# Designing a minibinder against a ribbon-helix-helix protein

A phenylalanine stands out on one helix of the target, a ribbon-helix-helix domain-containing protein from a Rhodospirillaceae bacterium. Leucines and alanines lie around it, and glutamates and arginines border this nonpolar patch.

Target sequence: MTTLVNRNVVVDGRRTSMRLEPEMWEALEEVCRREDITVSEFCSIVDGIRGDGGLTAATRVCLLLYFRDVAQEKPRRTPRSATKILPAPASEMV

Starting binder, 64 residues: QFSDYKAQYILLFLLVFKSNGPAFEKEDIEDFKKFLSSFSKDEVDKYSDLYKKAEEALKKYEEQ

In silico complex, binder last:
Amino acid sequence: MTTLVNRNVVVDGRRTSMRLEPEMWEALEEVCRREDITVSEFCSIVDGIRGDGGLTAATRVCLLLYFRDVAQEKPRRTPRSATKILPAPASEMV
Amino acid sequence: QFSDYKAQYILLFLLVFKSNGPAFEKEDIEDFKKFLSSFSKDEVDKYSDLYKKAEEALKKYEEQ
């Protein structure tokens, strides 16, 4: 059983919250450390590239894609690569 | 440290798969399969539990 952890983050000057598994929070903090950015900055990047999906879901996918590349020793990527894997609303995004 | 990142990728994949399973594209699954197939015998033993869970997740996906 995985317990979700709720934390407040600031995105574009507004306060919001995300519920993520502890392992996802650890991954988020590691990306921030590696990229020398804050959690708020990471979430703002994700917010700017997410489609109709929620910030939390987009964040989870961005973290997955980031560590997919890192685990294979690929060149470092921005979170924008996550757009390749996010569920897109099929007809809505046209 | 590199070993930690491989375990981290597997773990994150499993977490996203559990909560967002239908969201994965076929290409994303194929990428994960290629990643797992690249493991040496020592790596399979090292990650044993996570590797086993990853294989089970892929099997469930293919049975859909």

All structures and binding outcomes here were computed, not measured.

In the starting model, the binder's first helix lay across the patch, with Tyr5, Gln8, Tyr9 and Leu12 all meeting the target's Phe67. From the second helix, Asp31 formed a salt bridge with the target's Arg68. Each step made one edit to the binder and compared it with the reference, the best design up to that point.

## 1. Ala23Leu

Per the prediction, Ala23Leu appeared to compromise binding. This loop alanine had no lasting contact with the target, and with leucine the binder could not be placed reliably. No lost side-chain contact explained the result.

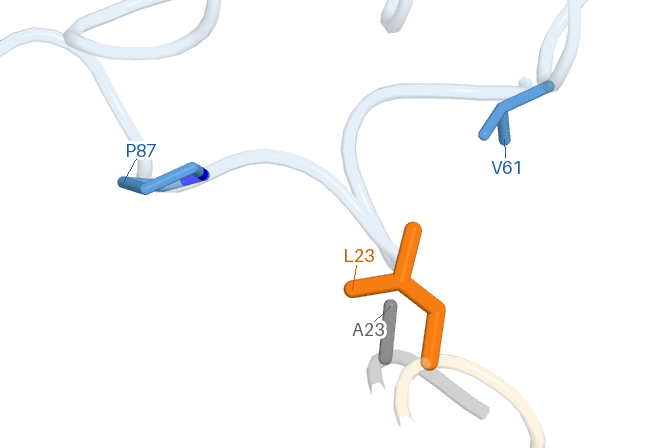
Ala23Leu beside the target's Val61 and Pro87, with the old side chain gray, the new one orange and target residues blue. Here and below, any dashes link polar atoms that lie close in one sampled model; the discussion ignores those that don't recur across predictions.

## 2. Tyr9Glu

Tyr9Glu appeared to impair predicted binding severely. The tyrosine, in the first helix, had rested against the target's Leu64, Phe67, Arg68 and Ala71, whereas the variant had no dependable binding position. A charged carboxylate was probably a poor substitute for a broad ring on this largely nonpolar surface.

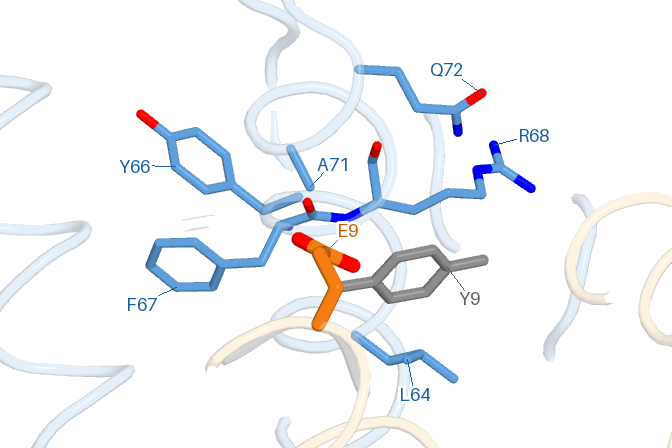
Tyr9Glu laid onto the earlier pose, near the target's Leu64, Phe67, Arg68 and Ala71.

## 3. Gln8Ile

Gln8Ile was scored, and the verdict was a large predicted loss. Glutamine had leaned on the target's Phe67 from the first helix; with isoleucine, the complex became uncertain. A stiff, branched side chain may have fitted beside that ring less well than a long, flexible one.

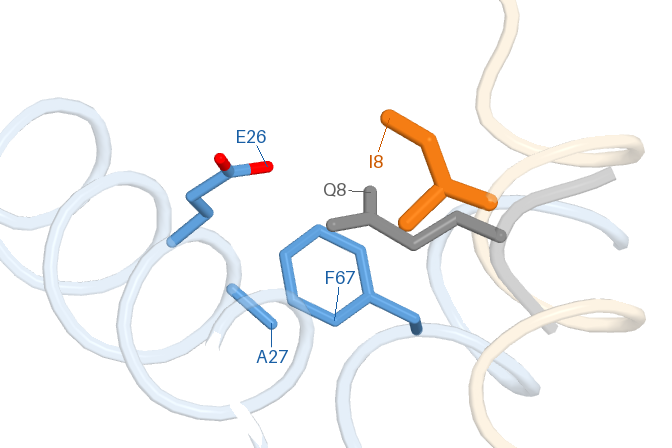
Gln8Ile with the target's Glu26, Ala27 and Phe67.

## 4. Phe24Leu

In the model, Phe24Leu appeared to boost binding greatly, and it became the reference. The loop phenylalanine had packed against the target's Leu64, which leucine only grazed. Less contact did not explain the gain, though a smaller side chain may have let the binder settle more comfortably.

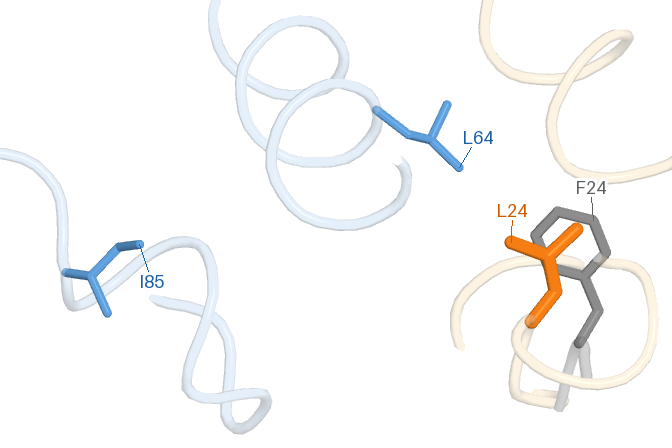
Phe24Leu with the target's Leu64 and Ile85.

## 5. Phe13Met

Phe13Met appeared to weaken modelled binding sharply. Both side chains reached the target's Leu64 from the first helix, while the binder's Phe35 lost touch with the target's Gln72. The rigid ring may have supported the interface in a way that flexible methionine could not.

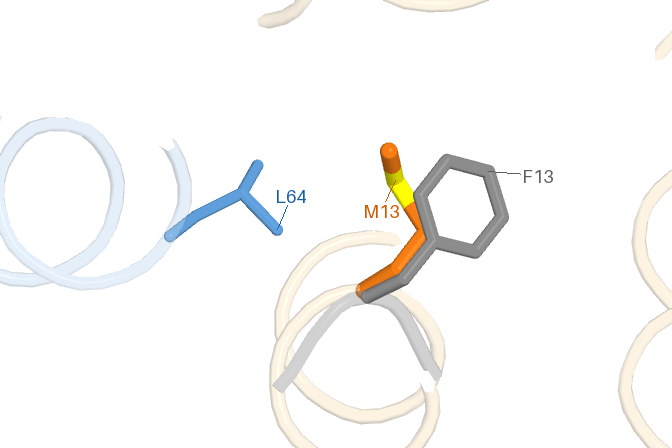
Phe13Met with the target's Leu64.

## 6. Gln1Asp

For Gln1Asp, the predicted verdict was neutral, so the reference stayed. The terminal glutamine had only brushed the target's Glu30, and aspartate made no regular contact. The binder's Phe35 again left the target's Gln72, suggesting that this separation alone had not caused the loss in step 5.

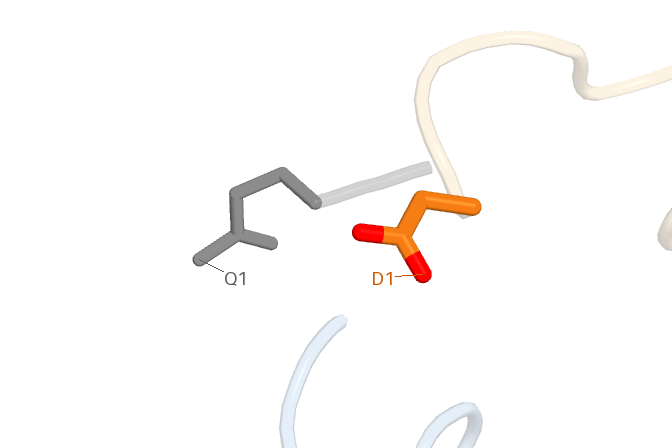
Gln1Asp with the old binder laid onto the new pose and no target residue close enough to draw.

## 7. Tyr9Asp

By the computation, Tyr9Asp appeared to compromise binding heavily. The ring's packing against the target's Leu64, Phe67, Arg68 and Ala71 gave way to an unresolved placement. Neither acid had replaced tyrosine successfully, despite the positive Arg68 nearby, which pointed to nonpolar coverage as this position's job.

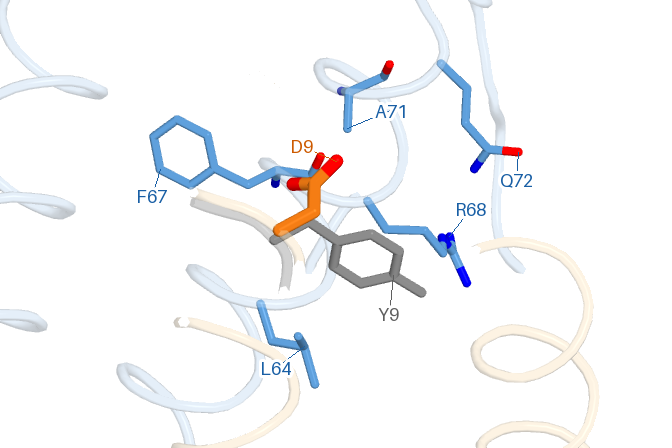
Tyr9Asp laid onto the earlier pose, near the target's Leu64, Phe67, Arg68 and Ala71.

## 8. Phe2Leu

Phe2Leu appeared to have essentially no effect on predicted binding and was not kept. Phenylalanine had just skimmed the target's Glu30, and leucine stayed clear. As in step 6, the binder's tip seemed to contribute little.

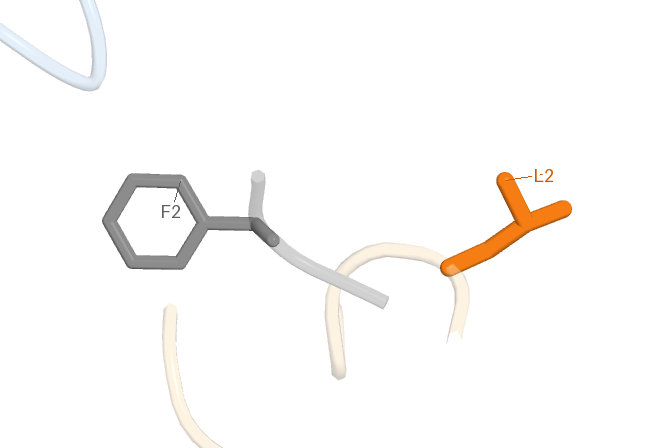
Phe2Leu with the old binder laid onto the new pose and no target residue within drawing range.

## 9. Leu11Ala

Scoring Leu11Ala returned a predicted loss. Leucine, in the first helix, had lain against the target's Glu23, and alanine fell short of it. Glutamate carries methylene groups below its charge, and covering them was probably useful.

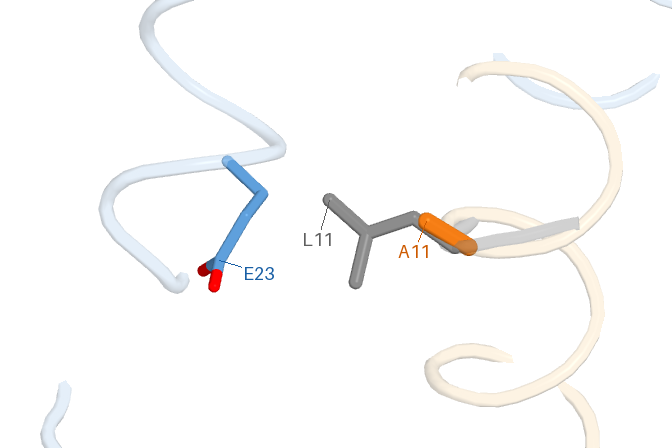
Leu11Ala with the target's Glu23.

## 10. Leu15Ile

Per the model, Leu15Ile appeared to boost binding, and it joined Phe24Leu in the reference. Isoleucine kept this first-helix position against the target's Glu21 and Met24 and added Glu23, although a backbone hydrogen bond to the target's Arg60 disappeared. The binder's Ser19 also gained a hydrogen bond to Glu21 and contact with Arg60. Branching closer to the backbone seemed to suit this edge of the site.

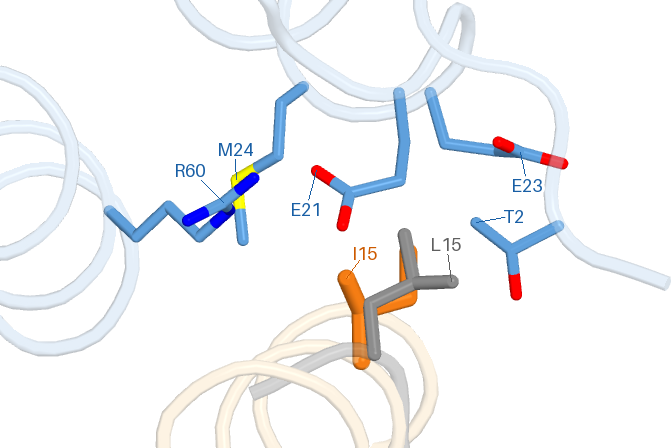
Leu15Ile with the target's Glu21, Glu23, Met24 and Arg60.

## 11. Lys6Leu

Lys6Leu appeared to impair computed binding badly. The lysine, in the first helix, had made only glancing contact with the target's Ala71, yet the variant found no convincing docking position. So faint a contact did not account for the loss.

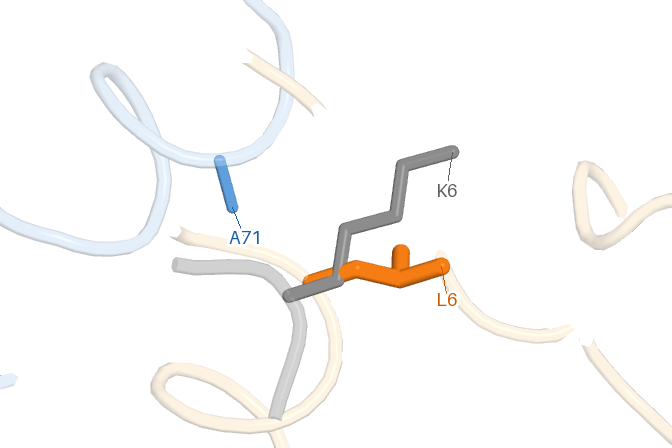
Lys6Leu laid onto the earlier pose, near the target's Ala71.

## 12. Gly21Asn

The predicted verdict on Gly21Asn was neutral, and it was set aside. The loop glycine had no settled contact, whereas asparagine touched the target's Ala57 and hydrogen-bonded to its backbone. The binder's Pro22 and Ala23 gained contact with the target's Ala57 and Val61, respectively. However, the binder's Ser19 lost its links to Glu21 and Arg60, and its Asn20 left Ala57, so gains and losses may have cancelled.

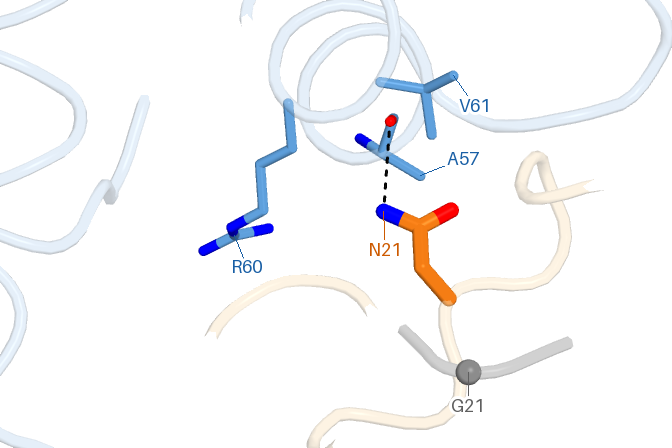
Gly21Asn with the target's Ala57, Arg60 and Val61.

## 13. Val16Ser

According to the prediction, Val16Ser appeared to compromise binding severely. Valine, late in the first helix, had sat against the target's Arg60 and Leu64; serine scarcely reached these or the target's Met24. The binder's Asn20 switched its hydrogen bond from Arg60 to the backbone of the target's Ala57. Serine was probably too small to fill the space.

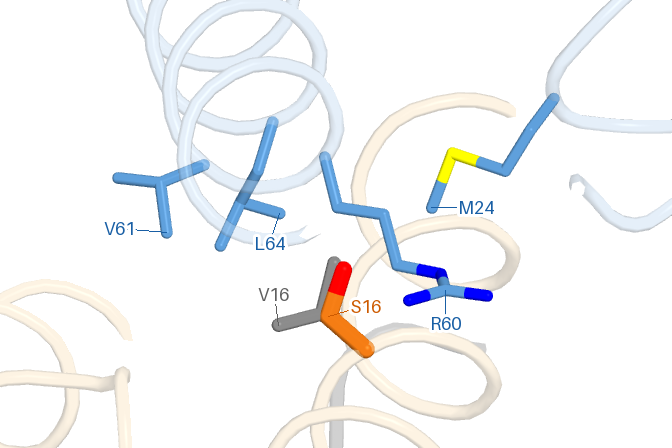
Val16Ser with the target's Met24, Arg60 and Leu64.

## 14. Leu11Ala

Leu11Ala, now on the reference carrying Ile15, appeared to impair predicted binding. Position 11 again lost the target's Glu23, and the binder's Ser19 slipped off the target's Arg60. Evidently the contact between Ile15 and Glu23 had not made Leu11 dispensable.

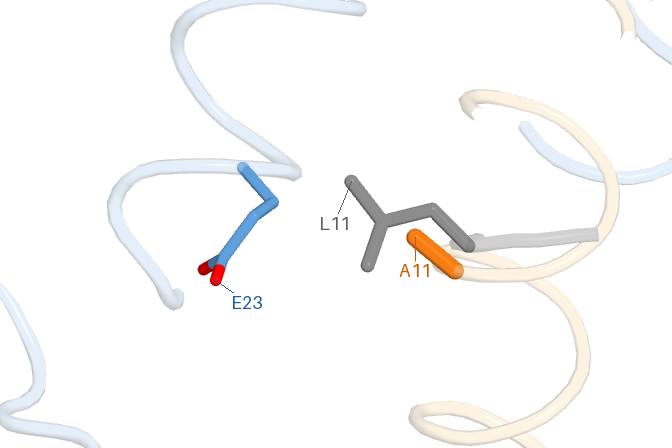
Leu11Ala with the target's Glu23.

## 15. Ser19Trp

Ser19Trp was scored as a large predicted loss. At the end of the first helix, tryptophan still hydrogen-bonded to the target's Glu21 but lacked serine's contact with the target's Arg60. The binder's Ile15 also came away from the target's Glu23, suggesting that the bulky ring disturbed the neighbouring fit.

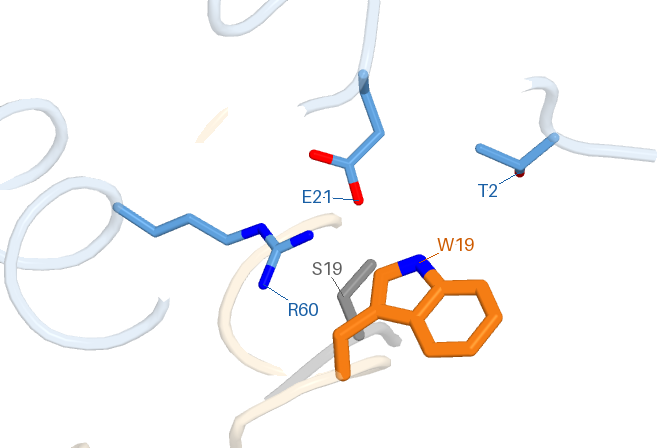
Ser19Trp with the target's Thr2, Glu21 and Arg60.

## 16. Val16Asn

Per the computation, Val16Asn appeared to boost binding, and it entered the reference. Asparagine preserved valine's packing against the target's Arg60 and Leu64 and added a hydrogen bond to the Arg60 backbone. The binder's Asn20 took over from Ser19 in resting against Arg60, and moved its hydrogen bond from Arg60 to the backbone of the target's Ala57.

That same switch had accompanied serine in step 13, so it was unlikely to explain the gain alone. Asparagine more plausibly helped by both filling the space and reaching a polar partner.

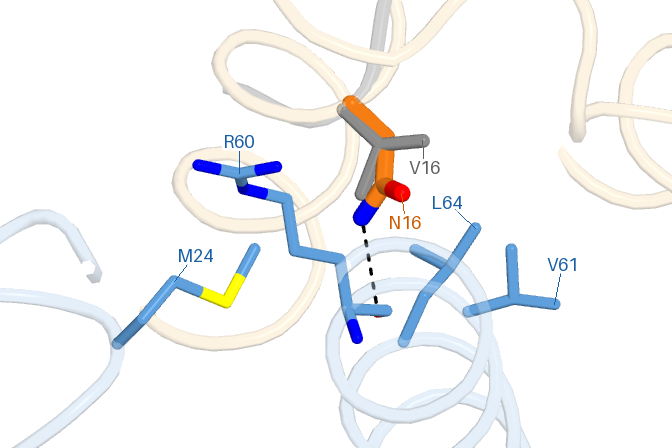
Val16Asn with the target's Met24, Arg60, Val61 and Leu64.

## 17. Gln8Ile

Gln8Ile, revisited on the updated reference, appeared to weaken predicted binding drastically. Glutamine's contact with the target's Phe67 again gave way to an unreliable placement. As in step 3, a more hydrophobic side chain had not made a better partner for the ring.

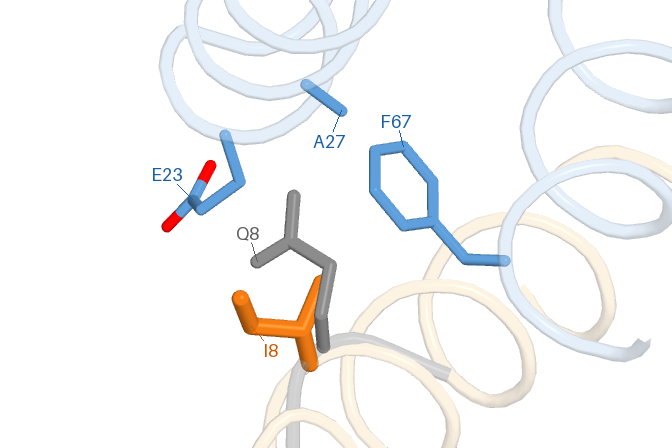
Gln8Ile laid onto the earlier pose, near the target's Glu23, Ala27 and Phe67.

## 18. Gly21Asn

With Asn16 in place, the verdict on Gly21Asn was a predicted loss. Unlike glycine, asparagine again touched the target's Ala57 and bonded to its backbone, while the binder's Ala23 met the target's Ala57 and Val61. But the binder's Asn20 lost its own bond to that backbone, Ile15 left the target's Glu23, and Asn16 left the target's Leu64. The exchange that was neutral in step 12 seemed to displace more valuable contacts here.

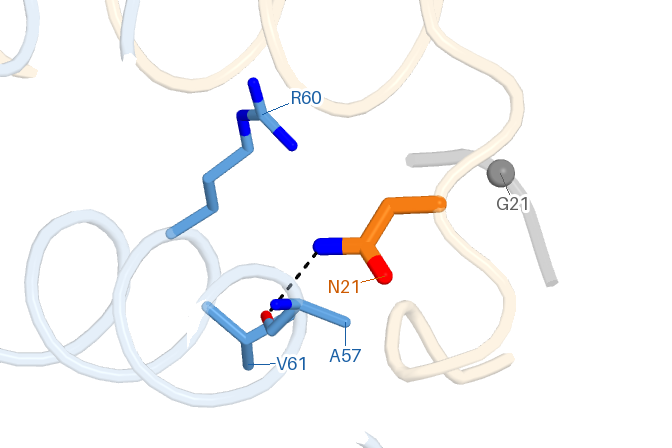
Gly21Asn with the target's Ala57, Arg60 and Val61.

## 19. Ala23Leu

In the prediction, Ala23Leu appeared to compromise binding, as in step 1. Alanine had lightly touched the target's Ala57 and Val61, while leucine pressed against Ala57. The binder's Ser19 regained contact with the target's Arg60, and its Asn20 regained a hydrogen bond to that residue. These additions left the loss unexplained.

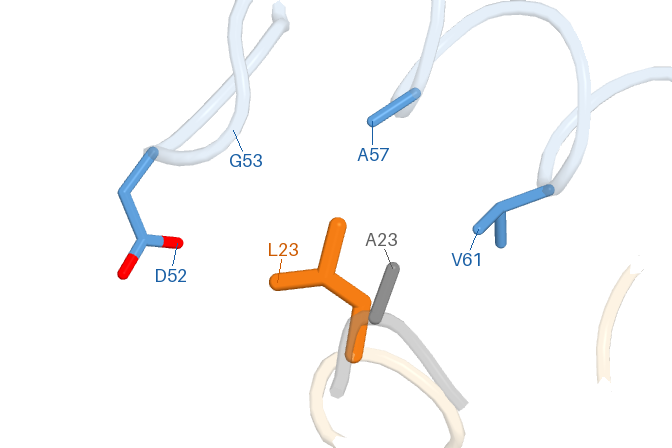
Ala23Leu with the target's Asp52, Gly53, Ala57 and Val61.

## What this target wants from a binder

The best design was the reference from step 16, Leu15Ile + Val16Asn + Phe24Leu. It had a confidently modelled interface and was predicted to bind far better than the start.

Final binder: QFSDYKAQYILLFLINFKSNGPALEKEDIEDFKKFLSSFSKDEVDKYSDLYKKAEEALKKYEEQ

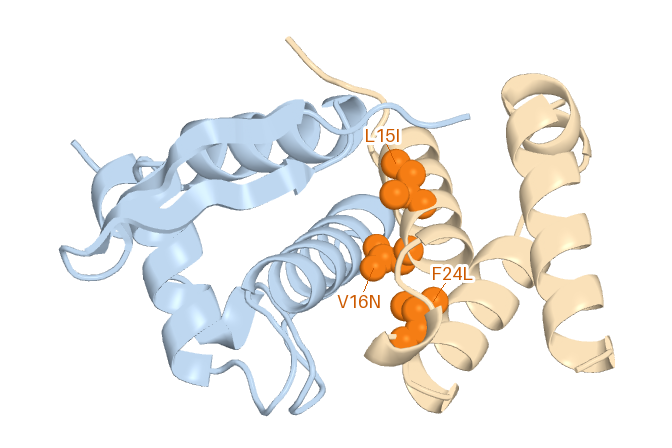
The final complex, with the target pale blue, the binder pale orange and the side chains that differ from the start as orange spheres.

The predictions favored a helix covering the target's Leu64 and Phe67, with the binder's aromatic Tyr9 and Phe13 and flexible Gln8. Toward the target's Glu21, Glu23 and Met24, they favored Leu11 for reach and branched Ile15 for fit. Position 16 did best with an amide that both packed and bonded to the target's Arg60 backbone. Around the loop, they favored keeping Ser19, Gly21 and Ala23 small, with leucine rather than phenylalanine at 24.

Other binder contacts in the final model were never tested by an edit. Leu12 sat in the nonpolar centre, Tyr5 hydrogen-bonded to the target's Glu30 and Arg34, and Asn20 bonded to its Ala57 backbone. Asp31 paired with the target's Arg68, and Glu25 and Asp28 with its Arg80.

The predictions argued against acids at binder position 9, isoleucine at 8, methionine at 13, leucine in place of Lys6, shrinking 11 or 16, and added bulk at 19 or 23.